# Designing a minibinder against ribosomal protein L29

The target was L29, a protein of the 50S ribosomal subunit, from Planctomycetota. The site was a helical surface mixing nonpolar and polar side chains. Structures and binding effects here were all computed, not observed.

Target: MLKDRSRIERQLTFSQQQLSVIEAKLETDGVTGKARTKNPVWRKLSAEHRQLRRRLYAVAALEKREADAAQRKADKANGVAAPVEA

Starting binder: SYMEEALSLAREFEALLEKAAGKDAAASFRRSVNAAKSPQEIYNILNRFFEKYASEIKDYATEMTKIIMKVRLAVLFENQ

Modelled complex:
Amino acid sequence: MLKDRSRIERQLTFSQQQLSVIEAKLETDGVTGKARTKNPVWRKLSAEHRQLRRRLYAVAALEKREADAAQRKADKANGVAAPVEA
Amino acid sequence: SYMEEALSLAREFEALLEKAAGKDAAASFRRSVNAAKSPQEIYNILNRFFEKYASEIKDYATEMTKIIMKVRLAVLFENQ
Repeated sequence: MLKDRSRIERQLTFSQQQLSVIEAKLETDGVTGKARTKNPVWRKLSAEHRQLRRRLYAVAALEKREADAAQRKADKANGVAAPVEA
Repeated sequence: SYMEEALSLAREFEALLEKAAGKDAAASFRRSVNAAKSPQEIYNILNRFFEKYASEIKDYATEMTKIIMKVRLAVLFENQ
């Protein structure tokens, strides 16, 4: 689990750097502001970045679910009667 | 052309590779680049050598990563 998080975080760092490089190239080519969002390469790189963010969120949600399950198991083993219910 | 851009970026990468990992690594890299026929092949070669010499290039990793990213852009723009 931590190994998957680290890999996704490295990929996200790379993706963020890639976005910075394309934005600099577009600015050099005279494409700035909202016009950047119409560039097909920018759209592809932006979508890749969003997908990586969603994957990181999914890993964090899985980690939380596993931590909550481990806490419930520990509470049951220690005889704690009342888990918090929403 | 995008191939000319990729080759120019490969020369920048070669210079950093020589500083980081020595003349034999740079010569091996140059032979691979001389056989390349497209920006995609240049991109693959850059990633291969970046991974192979990862420990030697750590002080240059940020600069070399930017070169790889610029070559990827050349690949993506060529495929438009």

Initially, the binder's fourth helix lay across the site, from target Phe14 to Val41. Binder residues discussed here are numbered 50 or above, target residues below 50. Each mutant was built from and compared with the reference, the leading design at that point.

## Phe77→Glu

Phe77 rested against target Ile22, Lys25 and Val41. The predicted verdict on glutamate was reduced binding. No reliable complex emerged; perhaps this interface could not spare the ring's nonpolar contact.

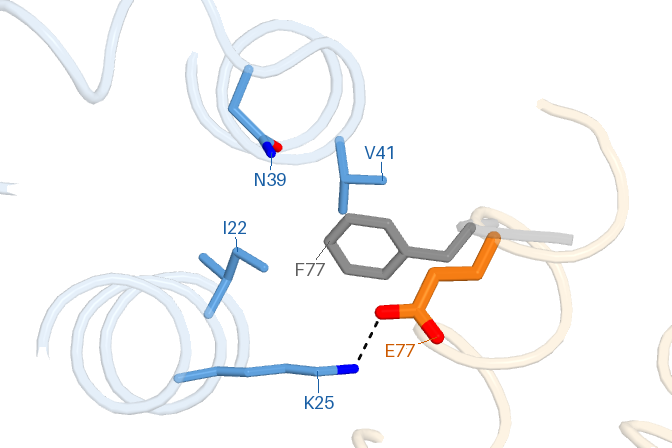
Phe77→Glu near target Ile22, Lys25 and Val41, with the old side chain gray, the new one orange and target residues blue. Throughout, dashed lines are the polar contacts of just the one model drawn; only those that persist from model to model count as bonds in the text.

## Met69→Ala

Met69 touched target Phe14, Gln17, Gln18 and Val21, with a backbone hydrogen bond to Gln18. Predicted binding with alanine improved, making this the reference. Alanine gave up Val21 and the hydrogen bond, but binder Ile68 reached Phe14 and Lys70 reached Val21. A smaller side chain may have let the helix settle better.

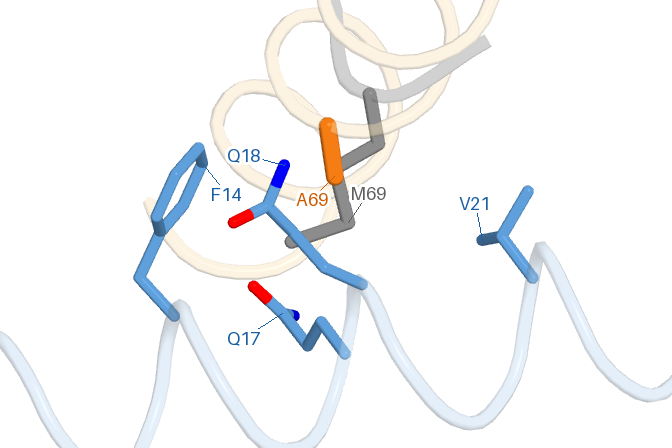
Met69→Ala among target Phe14, Gln17, Gln18 and Val21.

## Lys66→Leu + Ala69→Ile + Arg72→Gln

Lys66 grazed target Gln17, and Ala69 touched Phe14, Gln17 and Gln18. Arg72 hydrogen-bonded to Gln18 and formed a salt bridge with Glu48. The computed outcome was a steep decline. With no dependable complex and three simultaneous mutations, the cause could not be assigned.

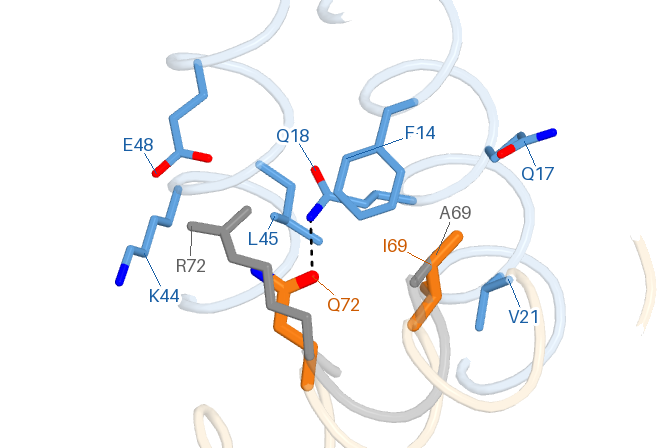
Ala69→Ile and Arg72→Gln near target Phe14, Gln18 and Glu48.

## Leu73→Met + Leu76→Phe + Gln80→Ala

Leu73 met target Val21 and Ile22, Leu76 met Val41, Lys44 and Leu45, and Gln80 brushed Pro40 and Val41. Per the model, this mutant probably lowered affinity sharply. Its placement was uncertain; reshaping both leucines may have spoiled the nonpolar fit.

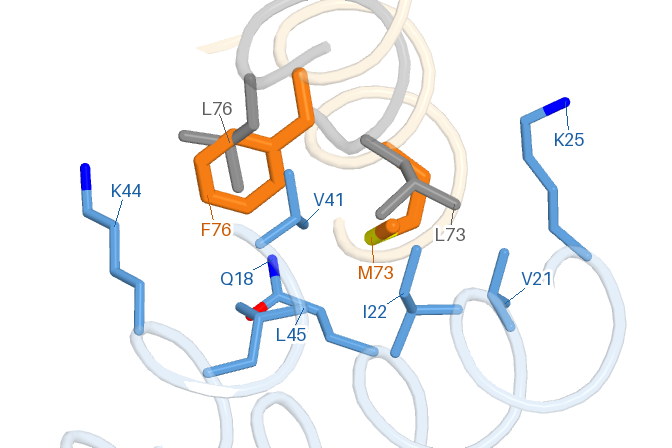
Leu73→Met and Leu76→Phe near target Val21, Ile22, Val41 and Leu45.

## Ala69→Val

Ala69 sat against target Phe14, Gln17 and Gln18. With valine, predicted binding came out weaker than for the reference. Valine added Val21, while binder Lys70 lost it. As with methionine, extra bulk here seemed to hinder the fit.

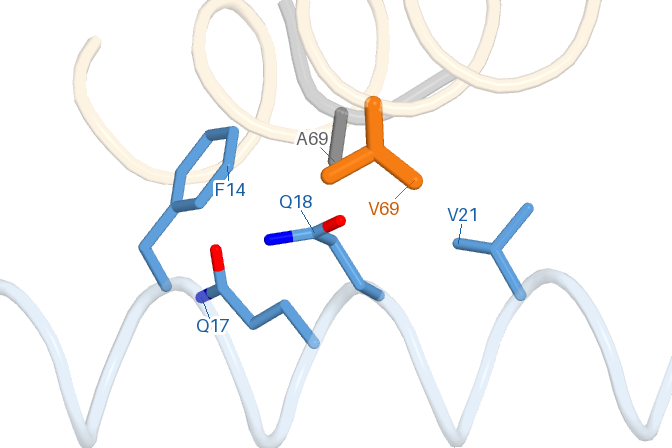
Ala69→Val among target Phe14, Gln17, Gln18 and Val21.

## Phe77→Glu with Ala69 present

Phe77 still contacted target Ile22, Lys25 and Val41. Following this mutation, the modelled complex was about equally stable, and the reference stayed. Glutamate now formed a salt bridge with Lys25, plausibly offsetting the lost ring. The same mutation could thus fare differently in different backgrounds.

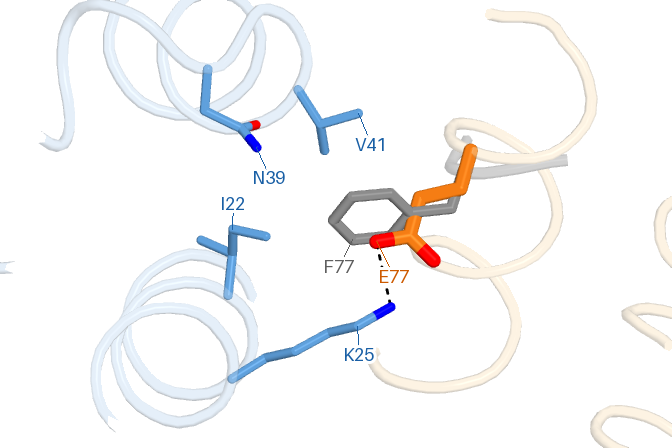
Phe77→Glu beside target Ile22, Lys25 and Val41.

## Arg72→Leu

Arg72 engaged target Gln18 and Glu48, though close to the similarly charged Lys44. The predicted verdict on leucine was greatly reduced binding. No credible complex formed, probably because leucine can supply neither hydrogen bond nor salt bridge.

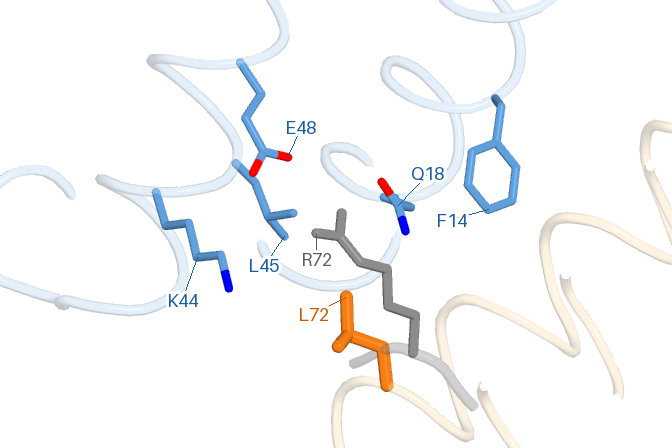
Arg72→Leu near target Gln18, Lys44 and Glu48.

## Lys66→Arg

Lys66 made only glancing contact with target Gln17. Predicted binding with arginine improved greatly, giving a new reference. Arginine hydrogen-bonded to Gln17 and Ser20 and leaned on Val21, while binder Ala69 gained a backbone hydrogen bond to Gln18. The charge was unchanged, so the likely advantage was arginine's broad guanidinium group, which can bridge polar partners.

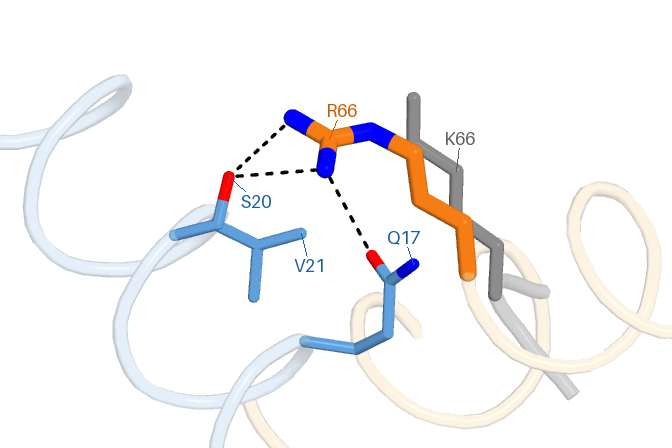
Lys66→Arg beside target Gln17, Ser20 and Val21.

## Phe77→Arg

Phe77 lay against target Ile22, Lys25 and Val41. The computed outcome for arginine was a large decline. No trustworthy arrangement was found. Unlike glutamate, arginine would be expected to repel Lys25 as well as forfeit the ring's contacts.

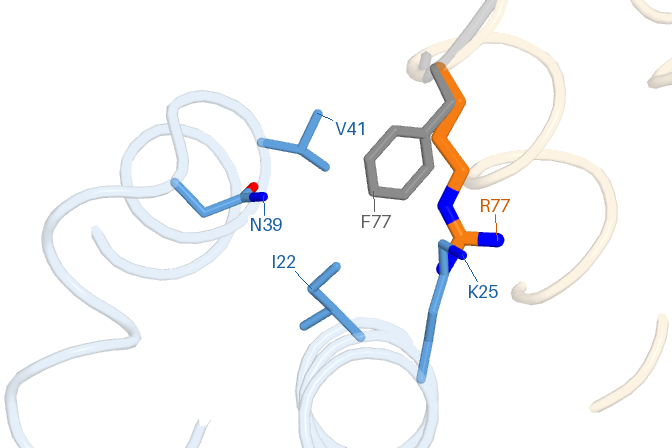
Phe77→Arg, laid onto the earlier design's pose, near target Ile22, Lys25 and Val41.

## Ile68→Val

Ile68 touched target Phe14. Per the model, valine probably left affinity about unchanged, and isoleucine stayed. Valine still reached the ring, suggesting that the extra carbon mattered little.

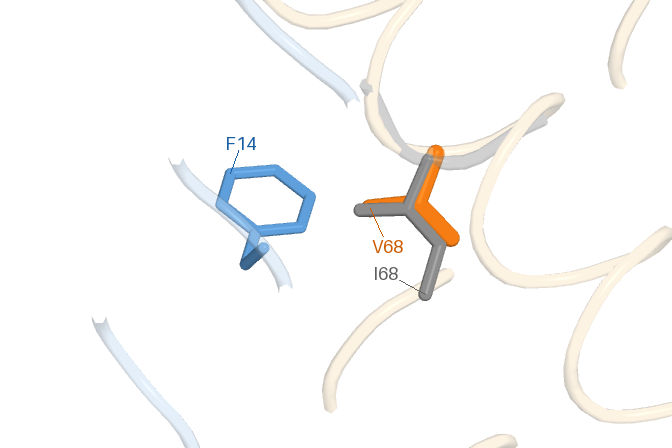
Ile68→Val beside target Phe14.

## Glu51→Gly + Arg72→Gln + Phe77→Lys

Glu51, on the third helix, had no lasting target contact. Arg72 engaged target Phe14, Gln18 and Glu48, and Phe77 covered Ile22, Lys25 and Val41. Predicted binding came out far weaker than for the reference, with no convincing complex. Losing the Glu48 salt bridge and placing positive charge near Lys25 were both plausible causes.

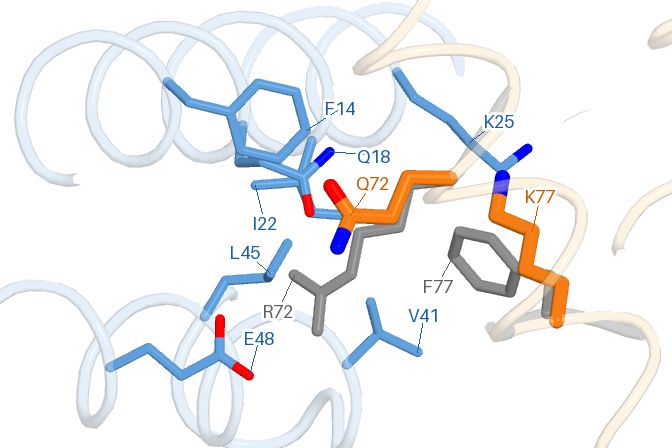
Arg72→Gln and Phe77→Lys, laid onto the earlier design's pose, near target Gln18, Lys25 and Glu48.

## Thr62→His

Thr62 skimmed target Gln17. Following the change to histidine, the modelled complex was about as stable, so threonine remained. Histidine hydrogen-bonded to Gln17; the contacts did not explain why this brought no gain.

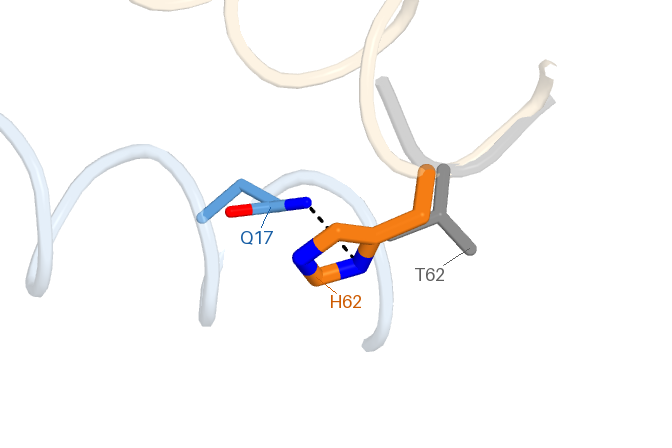
Thr62→His beside target Gln17.

## Arg66→Ser

Arg66 bonded to target Gln17 and Ser20 and touched Val21. The predicted verdict on serine was much reduced binding. Serine only grazed Gln17, apparently too short to span these partners. A new hydrogen bond from binder Thr65 to Gln17 did not compensate.

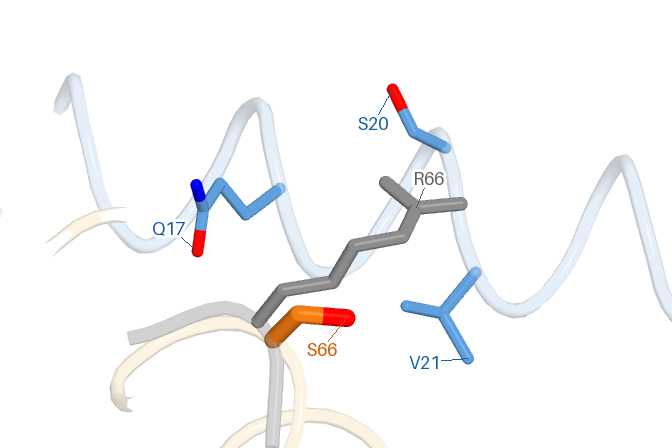
Arg66→Ser near target Gln17, Ser20 and Val21.

## Arg72→His

Arg72 contacted target Phe14, Gln18 and Glu48. Predicted binding with histidine worsened considerably. Histidine kept a hydrogen bond to Gln18 but lost the Glu48 salt bridge and Phe14 contact. Together with the leucine result, this suggested a need for length and positive charge.

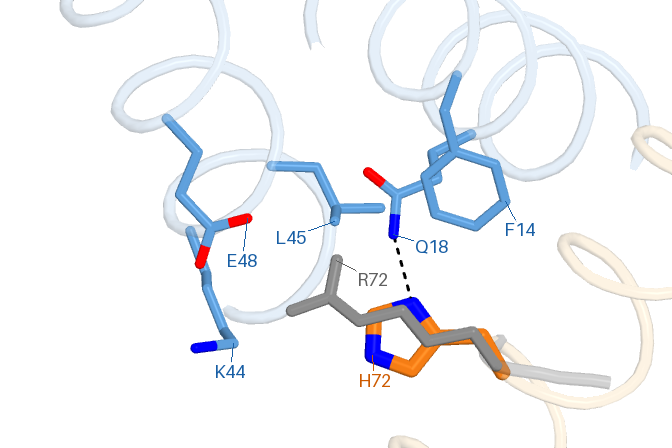
Arg72→His near target Phe14, Gln18 and Glu48.

## Leu76→Lys

Leu76 nestled against target Val41, Lys44 and Leu45. The computed outcome for lysine was a severe decline. The binder could not be placed reliably, perhaps because a positive charge suited neither the nonpolar patch nor nearby Lys44.

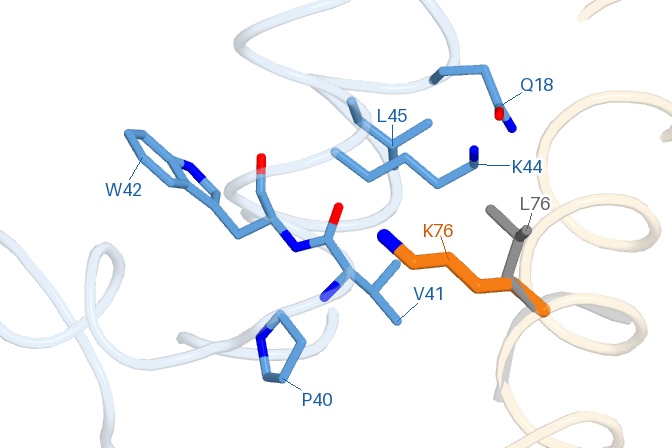
Leu76→Lys, laid onto the earlier design's pose, near target Val41, Lys44 and Leu45.

## Thr65→Ile + Leu73→Ile + Phe77→Glu

Thr65 touched target Phe14 and Gln17, Leu73 touched Val21, Ile22 and Lys25, and Phe77 touched Ile22, Lys25 and Val41. Per the model, the combination probably boosted affinity, and it became the reference.

Ile65 kept threonine's partners, and binder Phe50 joined it at Phe14, although Ala69 and Arg72 lost that ring. Ile73 left Lys25 and extended to Val41 and Leu45, while Glu77 formed a salt bridge with Lys25. Isoleucine may have covered nonpolar surface that the departing phenylalanine exposed, but no single mutation could be credited.

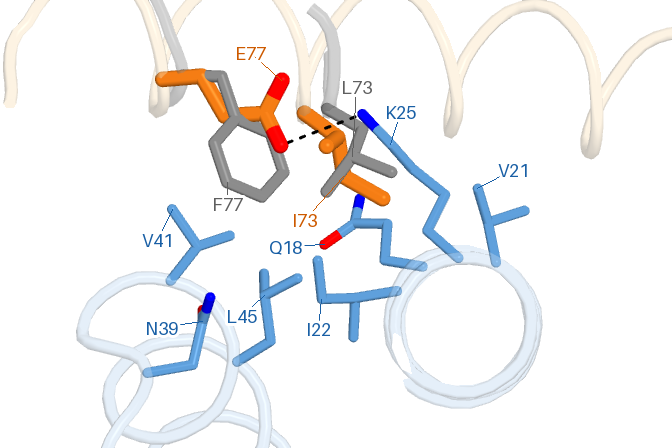
Leu73→Ile and Phe77→Glu near target Ile22, Lys25, Val41 and Leu45.

## Phe50→Tyr + Glu51→Ala + Ile65→Leu

Phe50 contacted target Phe14, Glu51 brushed Arg10, and Ile65 met Phe14 and Gln17. Predicted binding came out about equal to the reference, which was retained. Tyr50 and Ala51 made no persistent contact, while Leu65 added Thr13, so losses and gains may have cancelled.

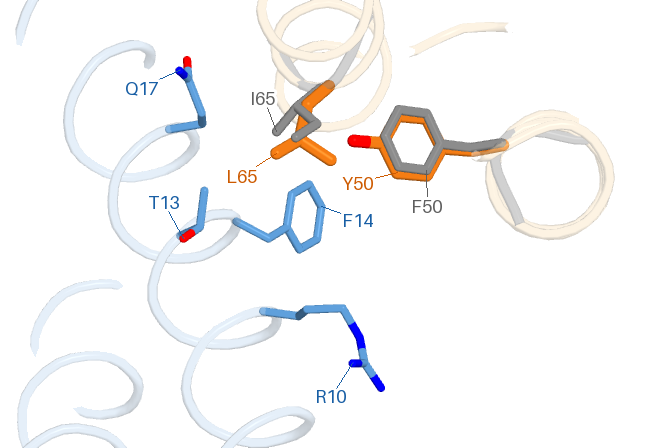
Ile65→Leu and Phe50→Tyr near target Thr13, Phe14 and Gln17.

## The final design and the target's preferences

The best design carried Thr65→Ile + Lys66→Arg + Met69→Ala + Leu73→Ile + Phe77→Glu. It was predicted to bind far better than the starting binder, with a confidently modelled interface.

Final binder: SYMEEALSLAREFEALLEKAAGKDAAASFRRSVNAAKSPQEIYNILNRFFEKYASEIKDYATEMIRIIAKVRIAVLEENQ

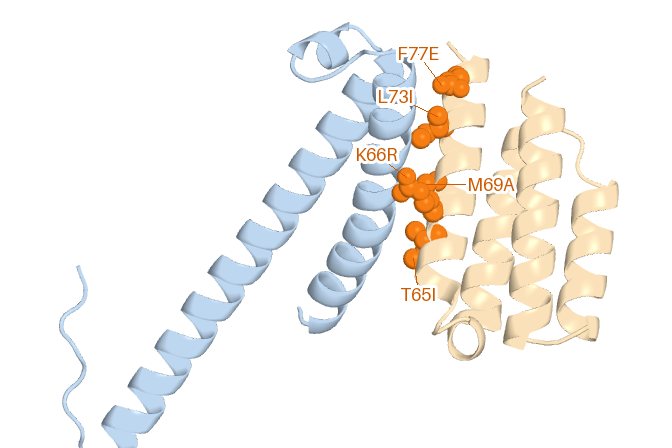
The final complex, with the target pale blue, the binder pale orange and side chains differing from the start as orange spheres.

The predictions favored a helix with two arginine anchors: binder Arg66 for target Gln17 and Ser20, and Arg72 for Gln18 and Glu48. Between them, position 69 did best with a small alanine. Aliphatic residues at 73 and 76 covered the target's Val21, Ile22, Val41 and Leu45. Nonpolar residues at 50, 65 and 68 surrounded target Phe14, with some latitude in shape. Position 77 accepted phenylalanine or, in a suitable background, glutamate paired with target Lys25.

The predictions argued against replacing either arginine, adding bulk at 69, or putting positive charge at 76 or 77, beside the target's own lysines.